# Fitting a minibinder to a PIN family toxin

The starting design is a three-helix minibinder set against the PIN family toxin component of a toxin-antitoxin system from Chryseotalea sp. WA131a.

Target sequence, possibly a single domain: MMKRNFFVFDTNALISAFLVKNSTSDKAFRKAIERGALAISEAAITEFLEVLWRPKFDAYFTPEERIEIIKEVERYAVTFSASEHINASTDPDDNLFLELALAANADCIISGDPHLRTLHPFRGIPIYSASDFLRLF

Starting binder: QRRRRDQLRRWLRILFRRMSPRQRRALDRGVDRLERAGEREPRDPDDFADYAEFKRVIRFIRRLLRARQ

Folding the sequences together gives this model.
Amino acid sequence: MMKRNFFVFDTNALISAFLVKNSTSDKAFRKAIERGALAISEAAITEFLEVLWRPKFDAYFTPEERIEIIKEVERYAVTFSASEHINASTDPDDNLFLELALAANADCIISGDPHLRTLHPFRGIPIYSASDFLRLF
Amino acid sequence: QRRRRDQLRRWLRILFRRMSPRQRRALDRGVDRLERAGEREPRDPDDFADYAEFKRVIRFIRRLLRARQ
């Protein structure tokens, strides 16, 4: 393989991949790791870990399932260090994913967040919903 | 290389640093359940590395939990 694909999932897209087996989000995650790797940064993983352990997800994940999710994400993740600061989104929590995508030269960002989706394409990087990603890759 | 083990350990340190005492107790219960579920030694030699890494992860999380005493 001469070139490796890198995909950025925002936090909600990545959490959603584990909520329901065979969902659109689950299929997108599986396709992404089949076609390449997840791009992650310290900022992105910090947010993912914090959100994954919020009490609102106690109805969906046991503690042991959360540990397994972390191991699964880590298995397919490549860490990048963002060097450019981005202030493109009105939601400051979105800028970290734009910064990550630039650092990774990502093939796309997968997000259902309207604030990120309205920035499509961001400096040539597509921002797809999970369903668009499945259809277009 | 050890870079994959370093990445997972780094993520677990990030997680542990941000956890409340309630969340750490939940982590402790989850680790106990994972250890019990993984007690059986694998038969397939290819699974030995995964089993060894599983045990190493469990030991590392337990070390983090004890260090907060």
């Amino acid at each position: 393989m001469m070139k490796r694909n890198f995909f950025v999932f925002d936090t909600n897209a990545l959490i959603s991949a584990f909520l329901v087996k065979n969902s659109t989000s689950d299929k997108a995650f599986r396709k992404a790791i089949e076609r390449g790797a997840l791009a992650i940064s310290e900022a992105a993983i910090t947010e993912f870990l914090e959100v994954l352990w919020r009490p609102k997800f106690d109805a969906y994940f046991t503690p042991e399932e959360r540990i397994e999710i972390i191991k699964e994400v880590e298995r397919y993740a490549v860490t990048f260090s963002a060097s450019e600061h981005i202030n493109a989104s009105t939601d400051p929590d979105d800028n970290l994913f734009l910064e990550l995508a630039l650092a990774a030269n990502a093939d796309c960002i997968i997000s259902g967040d309207p604030h990120l989706r309205t920035l499509h394409p961001f400096r040539g990087i597509p921002i797809y919903s999970a369903s668009d990603f499945l259809r277009l890759f | 290389q050890r870079r994959r083990r370093d990445q997972l350990r780094r993520w677990l340190r990030i997680l542990f640093r941000r956890m409340s005492p309630r969340q750490r107790r939940a982590l402790d219960r989850g680790v106990d359940r994972l250890e019990r579920a993984g007690e059986r030694e694998p038969r397939d030699p290819d699974d030995f590395a995964d089993y060894a890494e599983f045990k190493r992860v469990i030991r590392f999380i337990r070390r983090l939990l004890r260090a907060r005493q």

On binder helix 1, Gln7 hydrogen-bonds to target Glu74, Ala77 and Thr79, while Trp11, Ile14 and Leu15 cover a mostly hydrophobic patch running from target Ile40 to Trp53. Helix 2 lies across target Trp53, Glu64 and Ile67, and helix 3 also reaches Ile67.

Every structure and binding effect here is computed, not measured. Each mutant is compared with the parent, the best binder so far, which changes only when a mutant outranks it.

## Helix 2 and the Trp53 surface

Problem: Binder Ala26 and Gly30 graze target Pro63 and Glu64, respectively. What does A26W+G30H do?

Solution: It ranks far worse. Both rings reach target Pro63, and the tryptophan also meets Trp53, but binder Leu27 loses target Ile67 and Gln7 loses a hydrogen bond. The bulk may push the binder out of position.

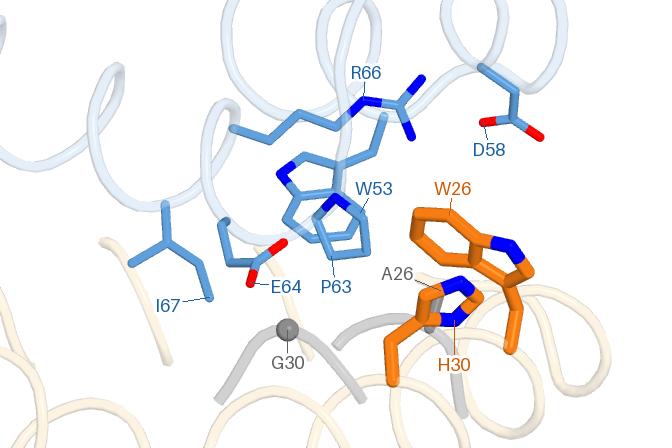
A26W+G30H near target Trp53, Pro63 and Glu64, with old side chains gray, new ones orange and target residues blue. These views use one predicted model apiece and draw its polar contacts as dashes; a bond that most other predictions lack is treated as absent in the text.

Problem: Binder Leu8 rests on target Lys71 and Glu74, Ile14 on Thr46 and Leu49, and Gln23 bonds to the Trp53 backbone. How does L8K+I14Y+Q23F fare?

Solution: Binding is predicted to suffer greatly, and no reliable pose emerges. Phenylalanine cannot make glutamine's hydrogen bond, though any of the three mutations could be responsible.

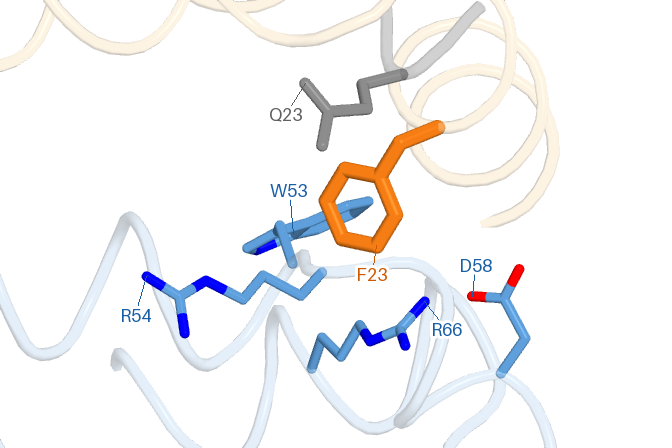
Q23F laid onto the parent's pose, near target Trp53 and Arg54.

Problem: Neither Phe16 nor Val31 of the binder steadily touches the target. Does F16V+V31A matter?

Solution: It ranks better and becomes the parent. Binder Ala31 brushes target Ile67, Arg10 gains a salt bridge to target Glu42, and Arg4 loosens from target Arg75. Smaller side chains may let the helices settle differently.

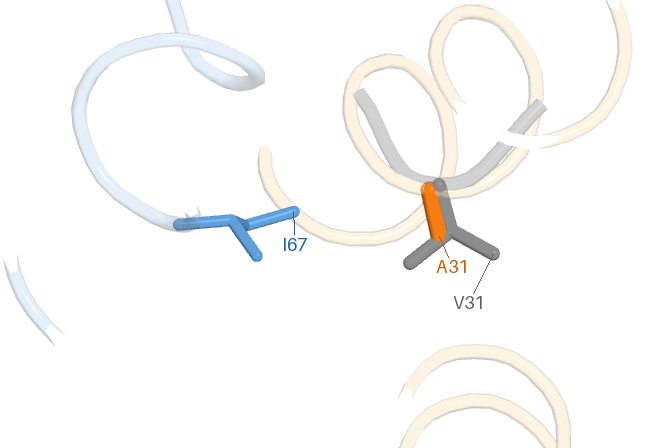
V31A beside target Ile67.

## The edges of the contact surface

Problem: Binder Arg4 skims target Glu74 and Arg75, Met19 lies against Trp53, and Ala31 brushes Ile67. What about R4Y+M19V+A31T?

Solution: This mutant ranks much worse. Binder Val19 no longer holds target Trp53, probably being too short, and binder Arg33 and Leu34 lose packing along target Glu64, Ile67 and Glu68.

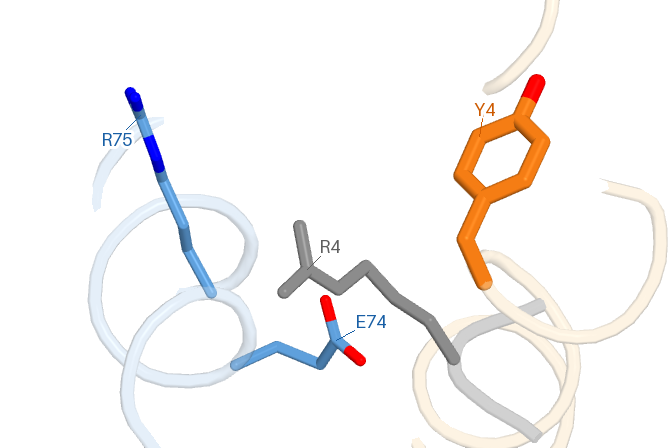
R4Y near target Glu74 and Arg75.

Problem: Binder Arg18 leans on target Thr46, while Gly38 has no steady partner. What follows from R18M+G38T?

Solution: The pair is predicted to impair binding severely. Binder Met18 spreads over target Thr46, Leu49 and Glu50, yet binder Arg33 and Leu34 lose packing. The local gain may come at the expense of helix 2.

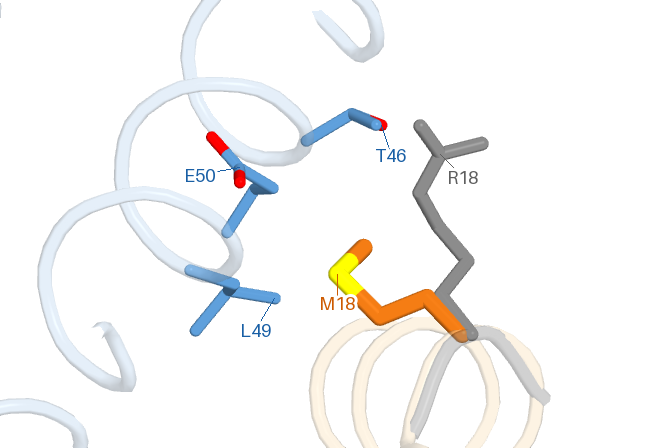
R18M with target Thr46, Leu49 and Glu50.

Problem: Binder Leu12 makes no steady contact, and Gly30 sits just off target Pro63, Glu64 and Ile67. Where does L12I+G30A rank?

Solution: It ranks worse. Binder Ala30 packs against target Pro63 and Glu64, while binder Arg33 and Leu34 lose packing on target Glu64 and Glu68. Even a methyl group may act as a wedge.

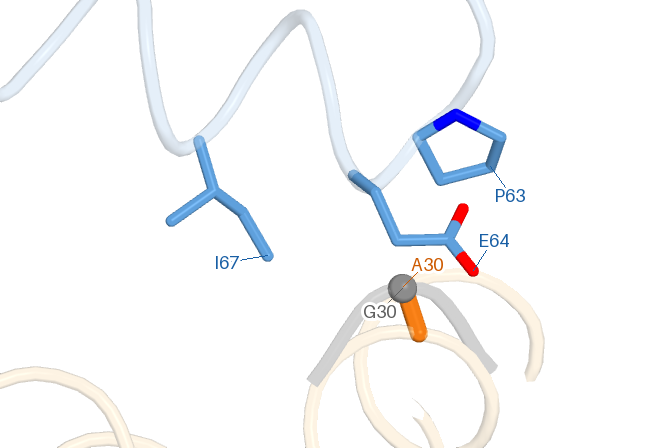
G30A facing target Pro63, Glu64 and Ile67.

## The hydrophobic center and its neighbors

Problem: Binder Leu27 spans target Trp53 and Ile67, and Arg33 forms a salt bridge with Glu64. What is the effect of L27A+R33Y?

Solution: The mutant ranks far worse and cannot be placed with confidence. Shedding hydrophobic bulk and a complementary charge together probably weakens helix 2's hold.

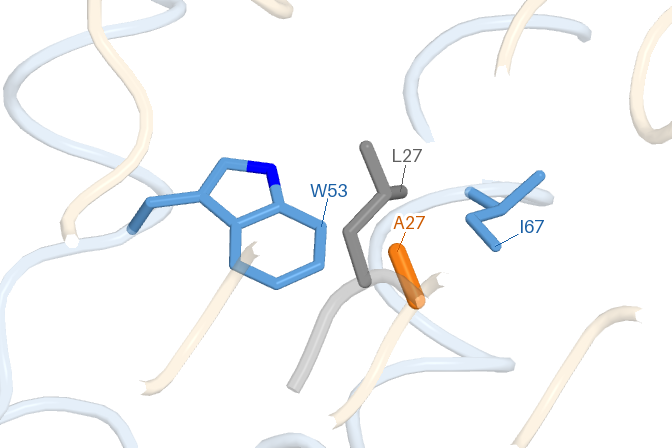
L27A laid onto the parent's pose, beside target Trp53 and Ile67.

Problem: Binder Arg3 grazes target Val78. Trp11 nestles among target Ile40, Ile45, Val73, Glu74 and Ala77, and Ile14 meets Glu42, Thr46 and Leu49. How does R3L+W11F+I14F compare?

Solution: Predicted binding is greatly impaired, with no dependable pose. Phenylalanine may underfill the tryptophan's site while crowding the isoleucine's.

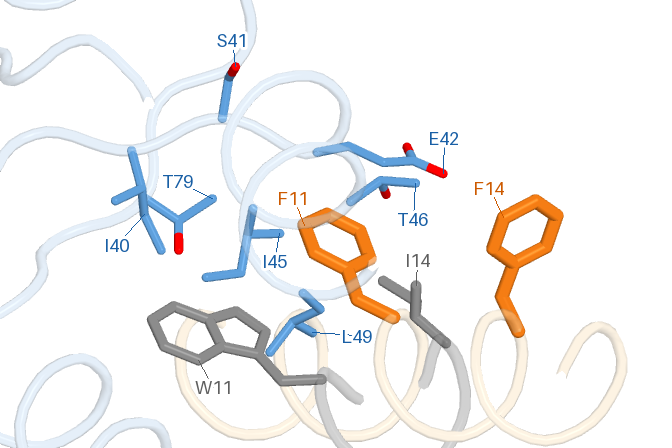
W11F and I14F near target Ile40, Ile45, Thr46 and Leu49.

Problem: Binder Ile14 covers target Glu42, Thr46 and Leu49, Leu27 covers Trp53 and Ile67, and Leu34 covers Glu64, Ile67 and Glu68. What happens with I14M+L27K+L34F?

Solution: It ranks much worse, and its placement is uncertain. Putting a charged lysine against hydrophobic side chains is one plausible cause.

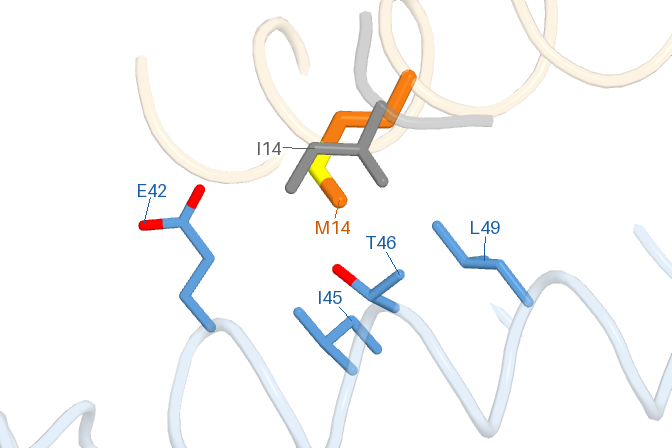
I14M with target Glu42, Ile45, Thr46 and Leu49.

Problem: Binder Gly30 lies near target Pro63, Glu64 and Ile67, while Ile58 and Phe60 lack steady target contacts. What does G30A+I58A+F60V bring?

Solution: It is predicted to impair binding. Binder Ala30 again meets target Pro63 and Glu64, and Phe54 reaches target Glu68, but binder Leu34 loses that residue. The binder's Arg10 salt bridge and Gln23 hydrogen bond also go, perhaps because its helices shift.

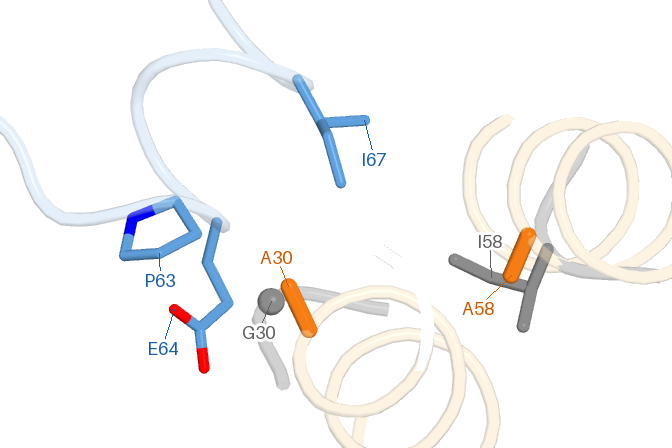
G30A and I58A, shown with target Pro63, Glu64 and Ile67.

Problem: Binder Gln7 bonds to target Glu74, Ala77 and Thr79, Trp11 fills the site beside Ile45, and Met19 touches Trp53. How does Q7T+W11L+M19A do?

Solution: The ranking is far worse, and no trustworthy pose is found. All three side chains shrink, probably sacrificing both hydrogen bonds and buried surface.

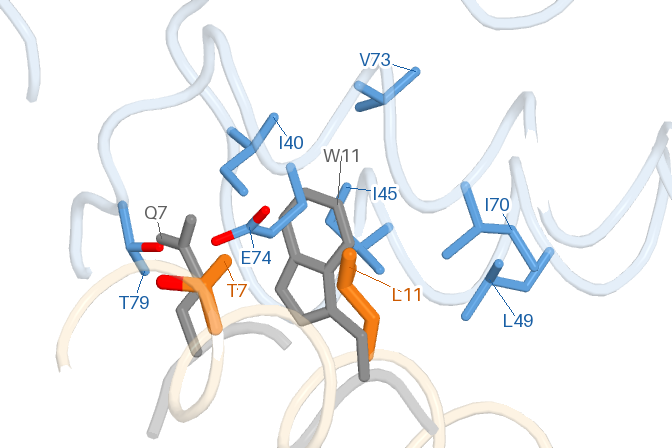
W11L and Q7T near target Ile40, Ile45, Glu74 and Thr79.

Problem: Binder Gln23 bonds to the backbone of target Trp53, and Ala26 lightly touches Trp53 and Pro63. What comes of Q23A+A26I?

Solution: A large loss of binding is predicted. Binder Ile26 packs against target Pro63, and Arg18 and Arg22 find new partners, but the hydrogen bond disappears and binder Leu34 leaves target Ile67 and Glu68. As with tryptophan, bulk at position 26 may displace the helix.

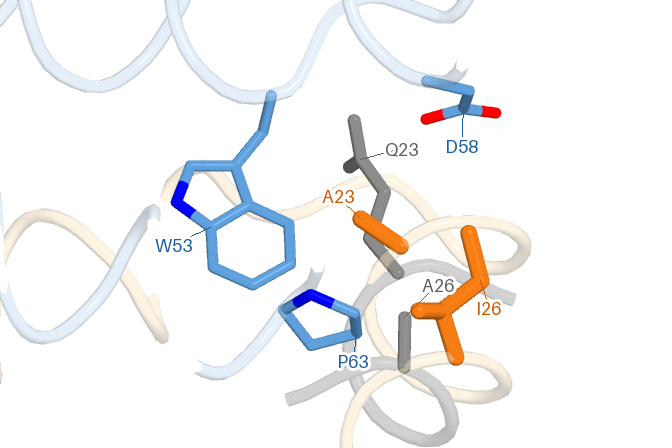
A26I and Q23A near target Trp53 and Pro63.

## Helix 3 and Lys71

Problem: Binder Leu15 rests on target Leu49 and Trp53, Phe54 grazes Lys71, and Ile61 meets Ile67. Where does L15R+F54P+I61V land?

Solution: It ranks far worse, without a credible pose. Arginine brings charge into a hydrophobic patch and proline tends to disrupt helices, so either could be the cause.

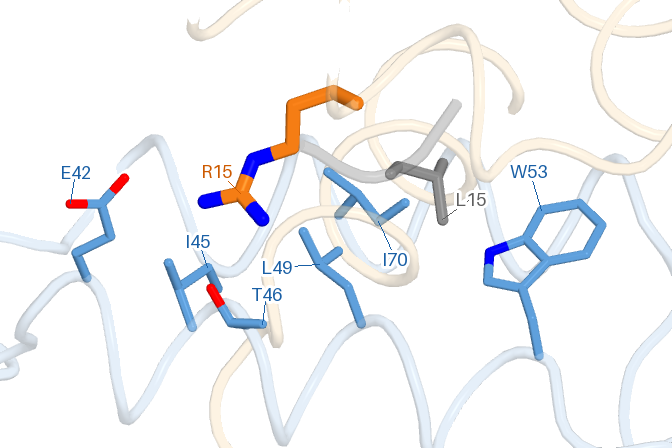
L15R laid onto the parent's pose, near target Leu49 and Trp53.

Problem: Binder Arg4 skims target Glu74 and Arg75, Ile14 covers Glu42, Thr46 and Leu49, and Phe54 grazes Lys71. What does R4W+I14M+F54N change?

Solution: The ranking is about level, so the parent stays. Binder Trp4 has no steady contact, Met14 meets target Ile45 and Thr46, and Asn54 hydrogen-bonds to target Lys71. Binder Arg5 gains a salt bridge as Arg10 loses one, so gains and losses may cancel.

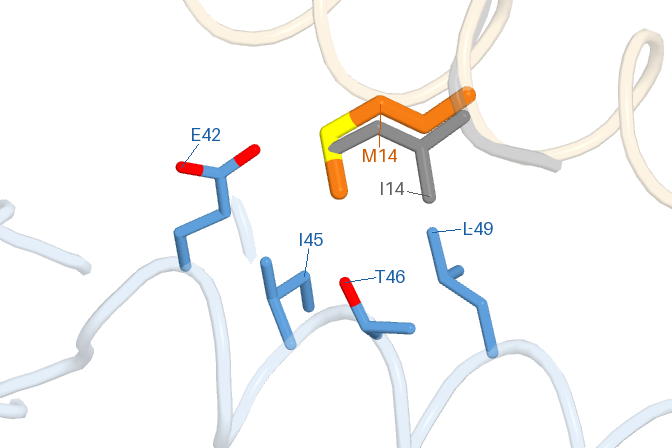
I14M beside target Ile45, Thr46 and Leu49.

Problem: Binder Arg22 and Glu35 have no steady target partners, and Phe54 only brushes target Lys71. How does R22E+E35A+F54T fare?

Solution: It is predicted to improve binding and becomes the parent. Binder Thr54 hydrogen-bonds to target Lys71, Asp50 forms a salt bridge with it, and Glu53 packs against it, although Asp50 also nears the like charge of target Glu68. A small polar residue may let helix 3 approach, but Asn54 also bonded to the lysine without a net gain, and the other mutations may contribute.

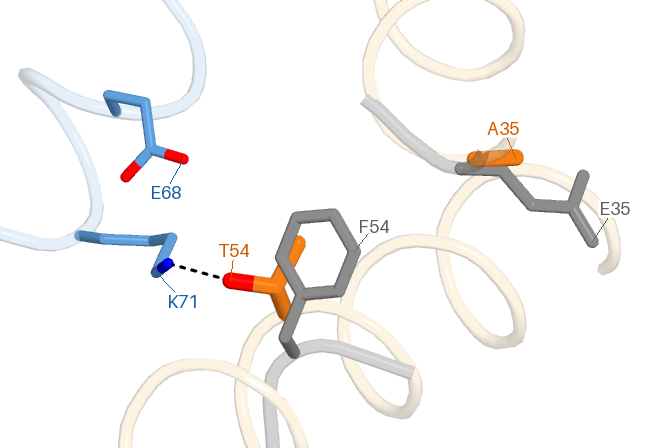
F54T and E35A, shown with target Glu68 and Lys71.

## Along the Glu64 to Glu74 helix

Problem: Binder Gly30 remains close to target Pro63, Glu64 and Ile67, and loop residue Asp44 has no steady contact. What does G30A+D44S do to this parent?

Solution: It ranks worse. Binder Ala30 packs on target Pro63 and Glu64, while binder Leu34 loses target Glu68 and Ile14 loses Glu42. The recurring pattern suggests crowding, although G30A is never tested alone.

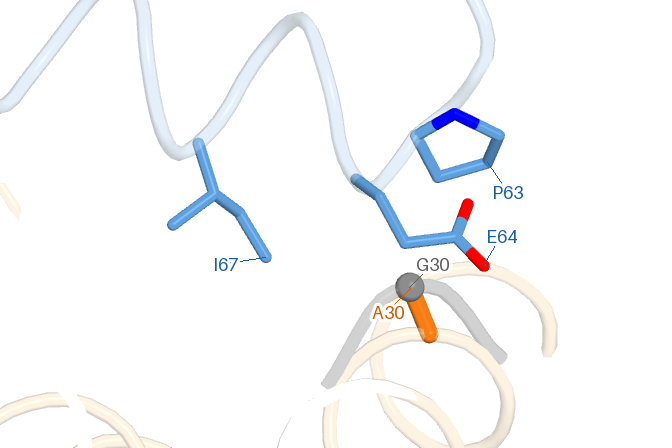
G30A next to target Pro63, Glu64 and Ile67.

Problem: Binder Gln7 bonds to target Glu74, Ala77 and Thr79, Gly30 lies near Pro63, and Val57 rests on Lys71. What is the result of Q7T+G30A+V57I?

Solution: The mutations are predicted to impair binding heavily. Binder Ile57 keeps target Lys71, and Ala30 repeats the previous contact changes. Binder Thr7 still touches target Glu74 but makes none of glutamine's hydrogen bonds, probably for lack of reach.

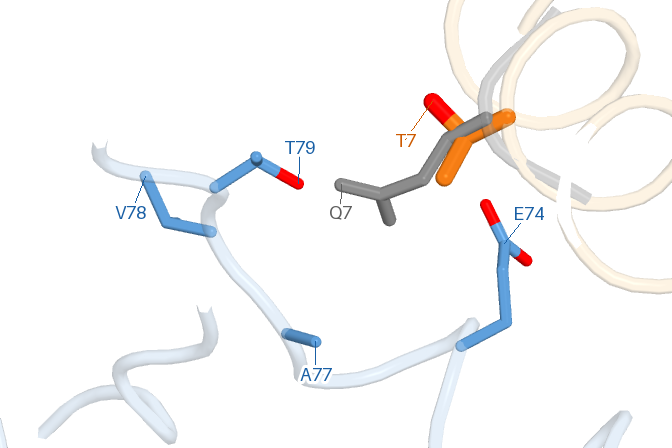
Q7T near target Glu74, Ala77 and Thr79.

## What this target wants

The best design carries F16V+V31A and R22E+E35A+F54T. It ranks far better than the start, and its interface is predicted with confidence.

Final binder: QRRRRDQLRRWLRILVRRMSPEQRRALDRGADRLARAGEREPRDPDDFADYAETKRVIRFIRRLLRARQ

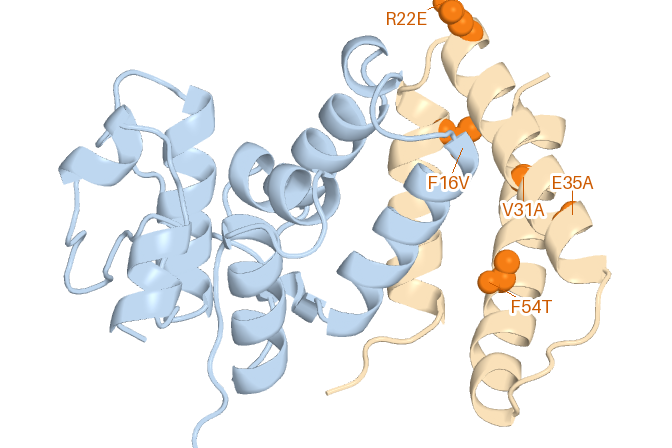
The final complex, with the target pale blue, the binder pale orange and side chains that differ from the start as orange spheres.

Because the mutations come in groups, each position's role is an inference. The predictions favor a hydrophobic center on the binder: large Trp11 beside target Ile40 and Ile45, a flexible or branched nonpolar chain at position 14, and Leu15, Met19, Leu27, Leu34 and Ile61 across target Leu49, Trp53 and Ile67.

Around that center, they favor polar side chains with enough reach. Binder Gln7 and Gln23 supply hydrogen bonds, Arg10 and Arg33 pair with target Glu42 and Glu64, and Asp50 and Thr54 engage target Lys71.

They disfavor charge at binder positions 15 and 27, shorter side chains at 7, 11 and 19, and added bulk at 26 and 30, where new contacts with target Pro63 repeatedly accompany lost packing elsewhere on helix 2.